Substitutions in a minibinder against Holliday junction resolvase

The target was Holliday junction resolvase.

Target sequence: MSSYGKRKGATFETSVMKWLRSKKVFAERLTKAGAKDEGDIVAMVAGQTYIFELKATKKIDLPKFWAEATVEAENYAKARGLDEIPPRYVIIKRRMAGIDKAWVVENLEQWIERNCE

Starting binder sequence: SLVEAIEEVKAQLAENGKVDVEELKKKLPEMDEKMAKSFLEFLQEVLAEQKKEKAKKGGKKNQ

Predicted structure:
Amino acid sequence: MSSYGKRKGATFETSVMKWLRSKKVFAERLTKAGAKDEGDIVAMVAGQTYIFELKATKKIDLPKFWAEATVEAENYAKARGLDEIPPRYVIIKRRMAGIDKAWVVENLEQWIERNCE
Amino acid sequence: SLVEAIEEVKAQLAENGKVDVEELKKKLPEMDEKMAKSFLEFLQEVLAEQKKEKAKKGGKKNQ
């Protein structure tokens, strides 16, 4: 497939990681290993691990992206024997905008669990 | 926990000027070797920036 799409995604991942670190948020790119993706970036803030799935594509398919992020957070937890699956977010690049303007997306179920439970 | 590991790293840097990666991994079993080293480097950079900012504010006042 087009190398343009792969390179744009990898550049976006690096930019988000660096931006988060510039804000004193630890972030690291996750290794693209085999059949079990664990997300694109792990971040750790105030004792909480977060799994980010990054999308730099023109076409936005939130149900698909959310399903991917959900499975990847589950894989991350299983690979490390975690008692709880970390929260996950989809990070969506905005065209013609700075990295800090990217969308951060979750569904209502996660929002309620994190903010009210 | 990550909070406990952060405080331990800060304490070790204050006392010894360095931190043991193997000790950090024991406190955070979630982290493999690569992740632990990356995290430690990140923390050292953050703490070094904080130290430089304090030195700038205090340095000219001390003759």

All structures and binding outcomes described here were computed, and none was measured.

The first candidate carried p.Glu49Met, and its predicted interaction gained strength over the starting design. Glu49, in the binder's third helix, had formed a salt bridge with target Lys24. Methionine packed against that lysine instead, while binder Glu53 took up the salt bridge. The gain may have come from engaging both the hydrocarbon stem and the charged tip of Lys24. This candidate became the working design.

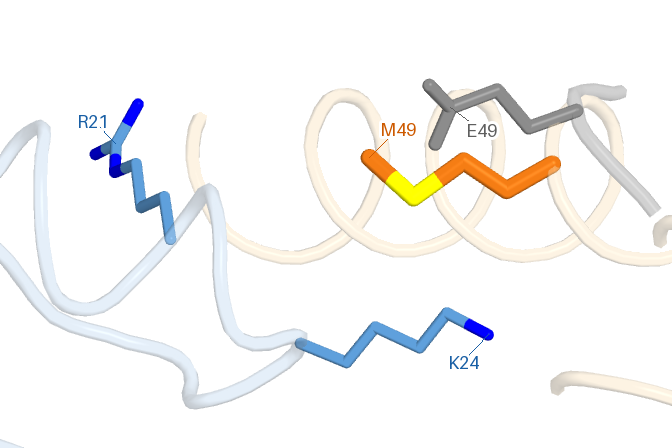
Close-up of p.Glu49Met near target Arg21 and Lys24, with the old side chain gray, the new one orange and target residues blue. Here and below, any dashes link polar atoms that lie close in one sampled model; some don't hold up in repeat predictions, and the text doesn't count them.

With p.Ser38Phe, predicted binding weakened sharply. Ser38, also in the third helix, had hydrogen-bonded to target Arg21 and Glu28 and rested against Phe26 and Glu28. The variant could not be placed on the target with confidence. A phenyl ring cannot make those bonds and was probably too large for the space. Serine was retained.

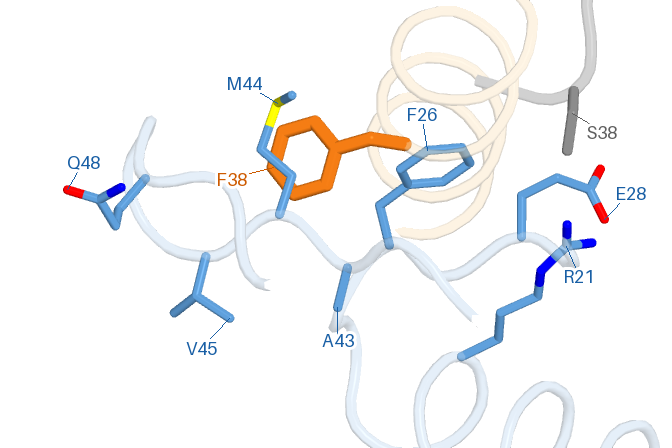
The p.Ser38Phe variant overlaid on the earlier pose, near target Arg21, Phe26 and Glu28.

Where p.Leu2Met was made, in the first helix, the binder's computed affinity climbed. Both side chains touched target Gly47, but binder Met35 now also reached target Met44. The flexible, unbranched methionine may have let this hydrophobic patch settle more closely. The substitution joined p.Glu49Met in the working design.

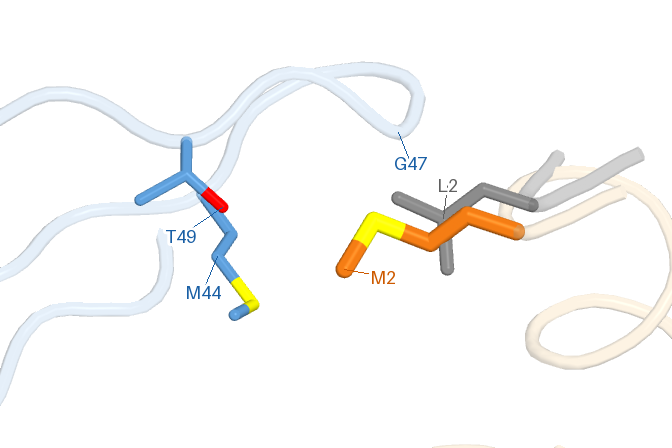
Close-up of p.Leu2Met with target Met44, Gly47 and Thr49.

Placed in the working design, p.Phe39Lys appeared strongly unfavorable to predicted binding. Phe39, in the third helix, had lain against Phe26 on a target strand, and with lysine no reliable bound arrangement emerged. A charged chain was presumably a poor replacement for ring-to-ring packing, and it was dropped.

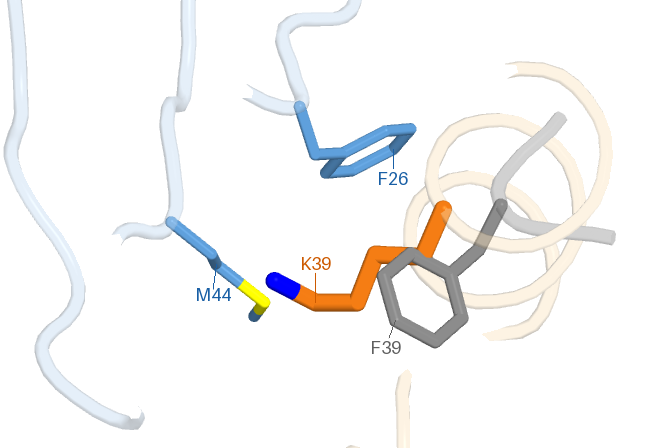
The p.Phe39Lys variant overlaid on the earlier pose, with target Phe26 and Met44.

With p.Phe42Glu, the binder was predicted to hold the target far less firmly. One helical turn beyond Phe39, Phe42 had contacted target Arg21, Lys24, Val25 and Phe26. The glutamate variant had no dependable pose. Despite the two basic neighbors, this site seemed to call for a broad nonpolar surface, so phenylalanine stayed.

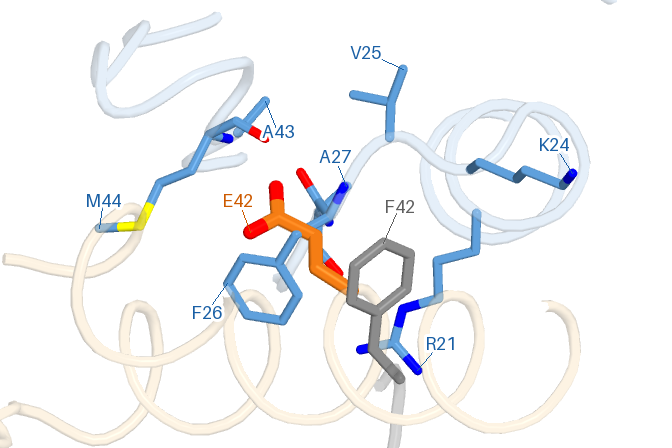
The p.Phe42Glu variant overlaid on the earlier pose, near target Arg21, Lys24, Val25 and Phe26.

The modelled interaction of the p.Glu30Tyr variant lost much of the working design's strength. From a binder loop, Glu30 had hydrogen-bonded to target Thr49 and Tyr76 and packed against Met44, Tyr76 and Leu82. Tyrosine kept only Leu82. Binder Met35 shifted from target Met44 to Glu28, binder Phe39 picked up Met44, and binder Lys34 let go of target Glu28 and the Arg29 backbone. The ring apparently could not replace a carboxylate accepting bonds from two hydroxyls, and it was not kept.

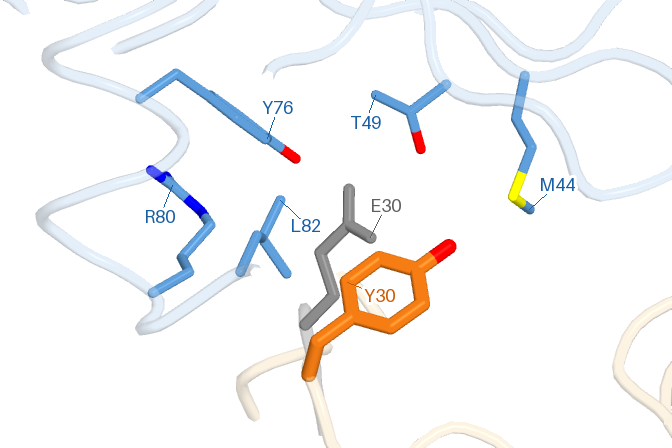
Close-up of p.Glu30Tyr with target Met44, Thr49, Tyr76 and Leu82.

With p.Met2Thr and p.Phe39Trp together, computed binding weakened greatly. Thr2 still touched target Gly47 and Trp39 still met target Phe26, but binder Met35 lost target Met44. These modest changes explained little of so large a drop, and neither substitution could be blamed alone. Both were set aside.

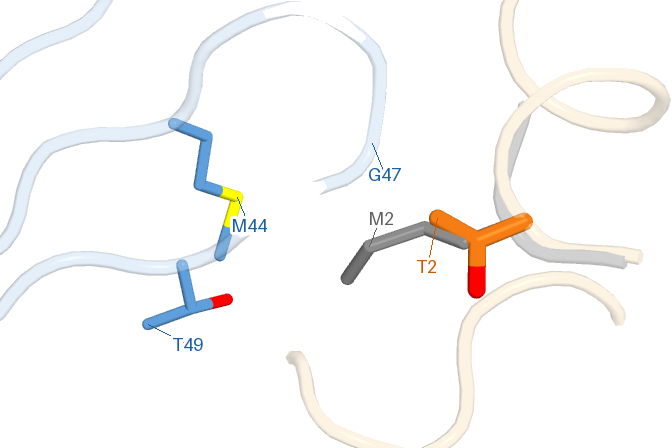
Close-up of p.Met2Thr with target Met44, Gly47 and Thr49.

Where p.Ser38Lys was made, predicted affinity slipped. Lysine lay against target Glu28 but gave up serine's two hydrogen bonds and its contact with Phe26. Binder Lys34 lost target Glu28 and Arg29, and binder Met35 again traded Met44 for Glu28. A positive charge beside an acid evidently did not make up for the fit of a small hydroxyl, and Ser38 remained.

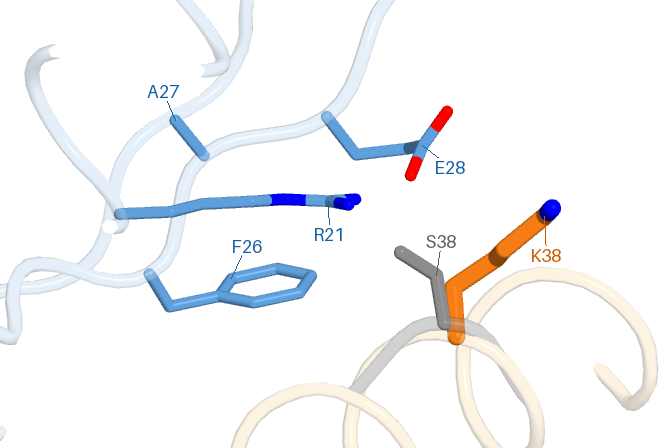
Close-up of p.Ser38Lys with target Arg21, Phe26 and Glu28.

The pair p.Ser38Thr and p.Phe42Trp seemed highly unfavorable to modelled binding. Threonine preserved serine's packing and its bond to target Glu28, but not the bond to Arg21. Tryptophan kept phenylalanine's partners and added a hydrogen bond to the target Val25 backbone. Meanwhile binder Lys34 lost target Glu28, Arg29 and Thr31. The added bulk may have displaced the helix, though the two effects could not be separated. Neither was adopted.

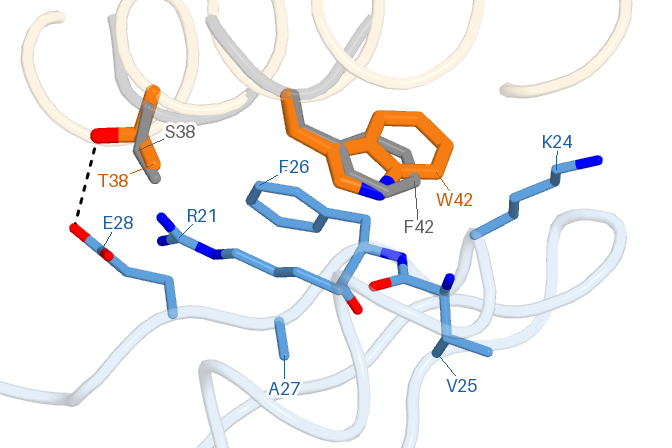
Close-up of p.Ser38Thr and p.Phe42Trp with target Arg21, Lys24, Val25, Phe26 and Glu28.

With p.Lys34Glu and p.Val46Asp, both in the third helix, the binder was expected to hold the target less firmly. Lys34 had packed against target Glu28 and hydrogen-bonded to Thr31 and the Arg29 backbone, whereas glutamate found no lasting partner. Val46 had rested on target Lys24, which aspartate only grazed, and binder Met49 and Glu53 lost that lysine too. Repulsion from Glu28, poorer packing on Lys24, or both could have been responsible. The working design was unchanged.

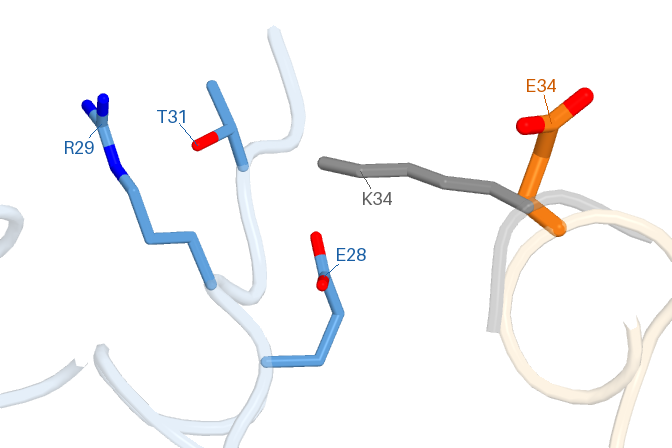
Close-up of p.Lys34Glu with target Glu28, Arg29 and Thr31.

The p.Met35Glu variant's predicted interaction was much weaker than the working design's. Met35, in the third helix, had spanned Phe26, Val42 and Met44 on the target's strands. With glutamate, the position of the binder became uncertain. Burying a carboxylate against three hydrophobic side chains was probably too costly, and methionine was kept.

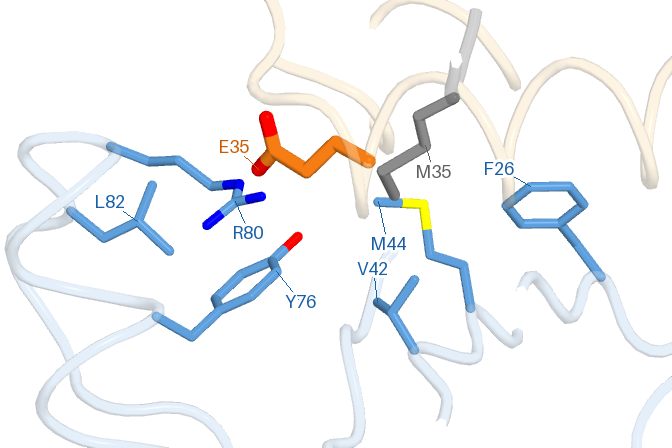
The p.Met35Glu variant overlaid on the earlier pose, near target Phe26, Val42 and Met44.

With p.Glu30Gly and p.Ser38Glu, modelled binding fell steeply, and no trustworthy complex emerged. Glycine removed the side chain that had bonded to target Thr49 and Tyr76, while glutamate replaced serine with a longer, negative group beside target Glu28. Either might have been enough to disrupt the interface, and both were discarded.

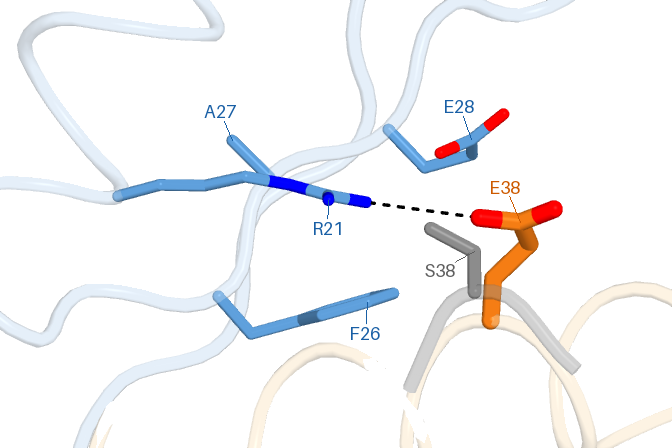
Close-up of p.Ser38Glu with target Arg21, Phe26 and Glu28.

Where p.Met2Pro and p.Glu53Lys were combined, computed affinity dropped a long way. Proline still touched target Gly47, but Lys53, in the third helix, lost the salt bridge to target Lys24 and made no other stable contact. Binder Glu30 also parted from target Tyr76, and binder Met35 from Met44. Like charges near Lys24 and altered packing at the start of the first helix were both plausible causes. The pair was not carried forward.

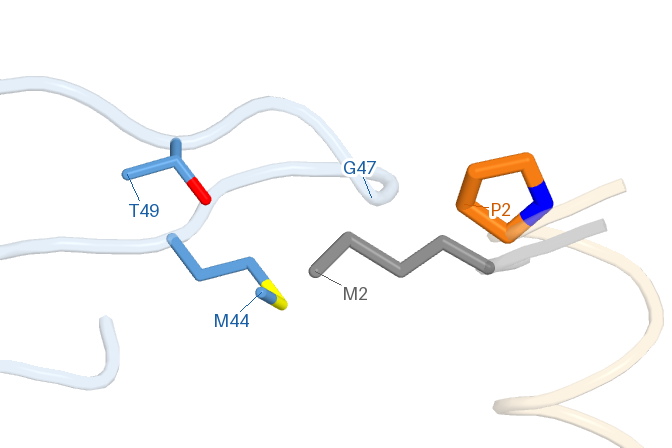
Close-up of p.Met2Pro with target Met44, Gly47 and Thr49.

Introduced into the working design, p.Glu30Ile looked very unfavorable to predicted binding. Like tyrosine, isoleucine contacted only target Leu82, with no bonds to Thr49 or Tyr76. Binder Lys34 lost target Glu28, and binder Met35 moved from Met44 to Glu28. Hydrophobic contact alone did not appear to anchor this loop, so Glu30 stayed.

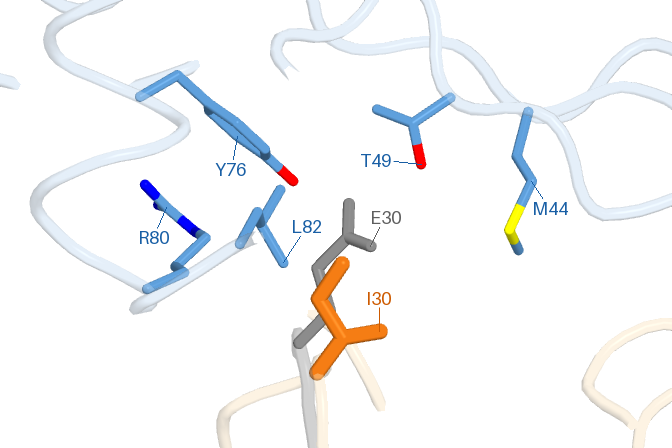
Close-up of p.Glu30Ile with target Met44, Thr49, Tyr76 and Leu82.

With p.Lys18Ser and p.Gln50Lys, the binder was predicted to hold the target more firmly. Position 18, in a loop, had no persistent target contact before or after. In the third helix, Gln50 had none either, but Lys50 packed against target Lys24, presumably through its hydrocarbon stem, since the charges were alike. That was the visible change, although an indirect contribution from Ser18 could not be excluded. Both entered the working design.

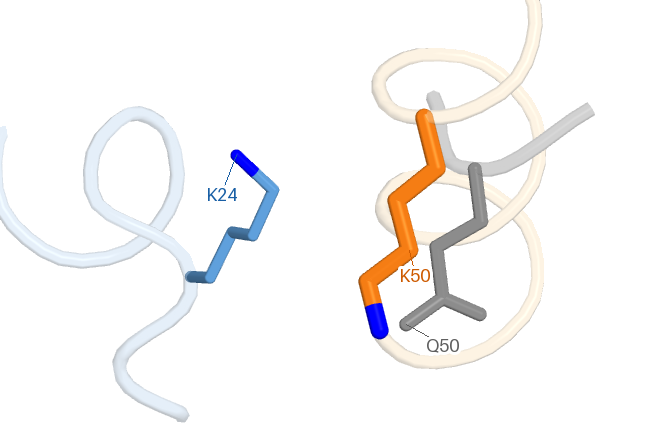
Close-up of p.Gln50Lys with target Lys24.

The computed interaction of the variant carrying p.Phe42Leu and p.Val46Arg lost a great deal of strength against the new working design, and its pose was unresolved. Leucine offered less surface than the ring that had covered target Arg21, Lys24, Val25 and Phe26. Arginine put a bulky positive group where valine had met Lys24. Either could have contributed, and neither was retained.

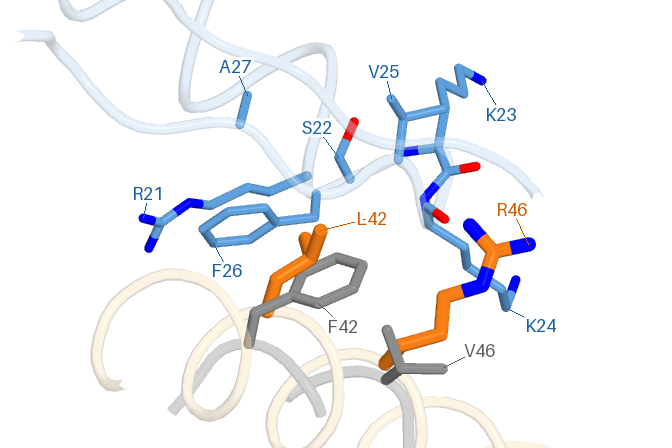
The p.Phe42Leu and p.Val46Arg variant overlaid on the earlier pose, near target Arg21, Lys24, Val25 and Phe26.

With p.Glu30Asp, predicted binding weakened severely. Aspartate preserved the charge but touched only target Leu82, losing Met44 and both hydrogen bonds. Binder Lys34 lost target Glu28 and binder Met35 lost Met44, and a new salt bridge from binder Glu45 to target Arg21 did not compensate. One methylene shorter, the acid probably could not reach Thr49 and Tyr76. It was rejected.

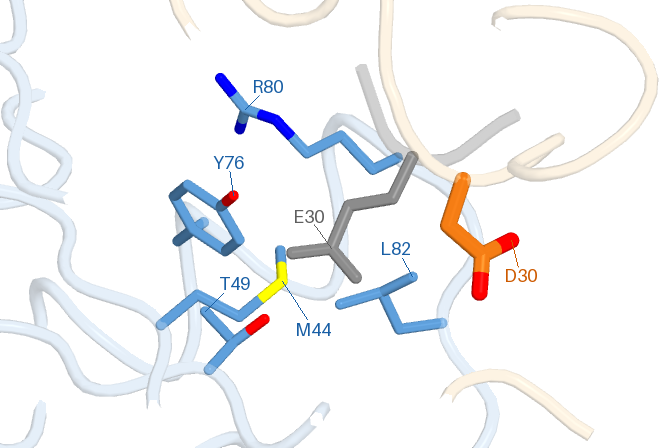
Close-up of p.Glu30Asp with target Met44, Thr49, Tyr76 and Leu82.

Where p.Glu30Arg was made, expected affinity declined steeply, and the binder could not be confidently positioned. Arginine is longer than glutamate and donates hydrogen bonds, where glutamate had accepted them from target Thr49 and Tyr76. Taken with the other replacements, this suggested that the site needed both a carboxylate and the proper reach. Glu30 was retained.

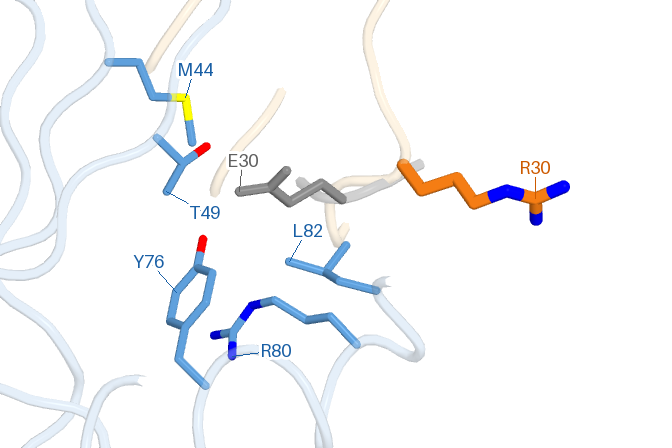
Close-up of p.Glu30Arg with target Thr49, Tyr76, Arg80 and Leu82.

The best design overall carried p.Leu2Met, p.Lys18Ser, p.Glu49Met and p.Gln50Lys. Its predicted binding was far better than that of the starting design, and its interface was modelled with confidence.

Final binder sequence: SMVEAIEEVKAQLAENGSVDVEELKKKLPEMDEKMAKSFLEFLQEVLAMKKKEKAKKGGKKNQ

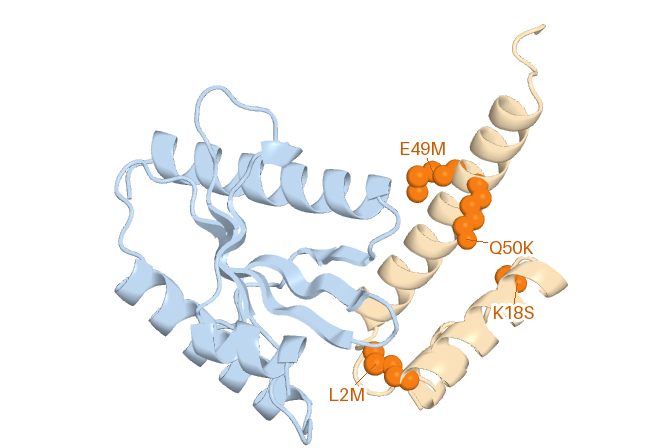
The final complex, with the target pale blue, the binder pale orange and side chains that differ from the start shown as orange spheres.

The predictions favored a hydrophobic center, with binder Met35, Phe39 and Phe42 around target Phe26, and Met2, Met31 and Met35 against target Met44. Beside it they favored precisely sized polar groups: glutamate at 30 for target Thr49 and Tyr76, and serine at 38 for target Arg21 and Glu28. Binder Lys34, against target Glu28 and the Arg29 backbone, also appeared worth keeping, though it was never changed alone. The improved designs added contacts at the edges, with binder Val46, Met49 and Lys50 packing around target Lys24 while Glu53 paired with its charge.

The predictions argued against charges at 35, 39 or 42, larger side chains at 38, and every replacement tried at 30, even aspartate. Acids at 34 and 46, lysine at 53, arginine at 46, threonine or proline at 2, tryptophan at 39 or 42, and leucine at 42 were disfavored only in pairs, so their individual costs remained uncertain.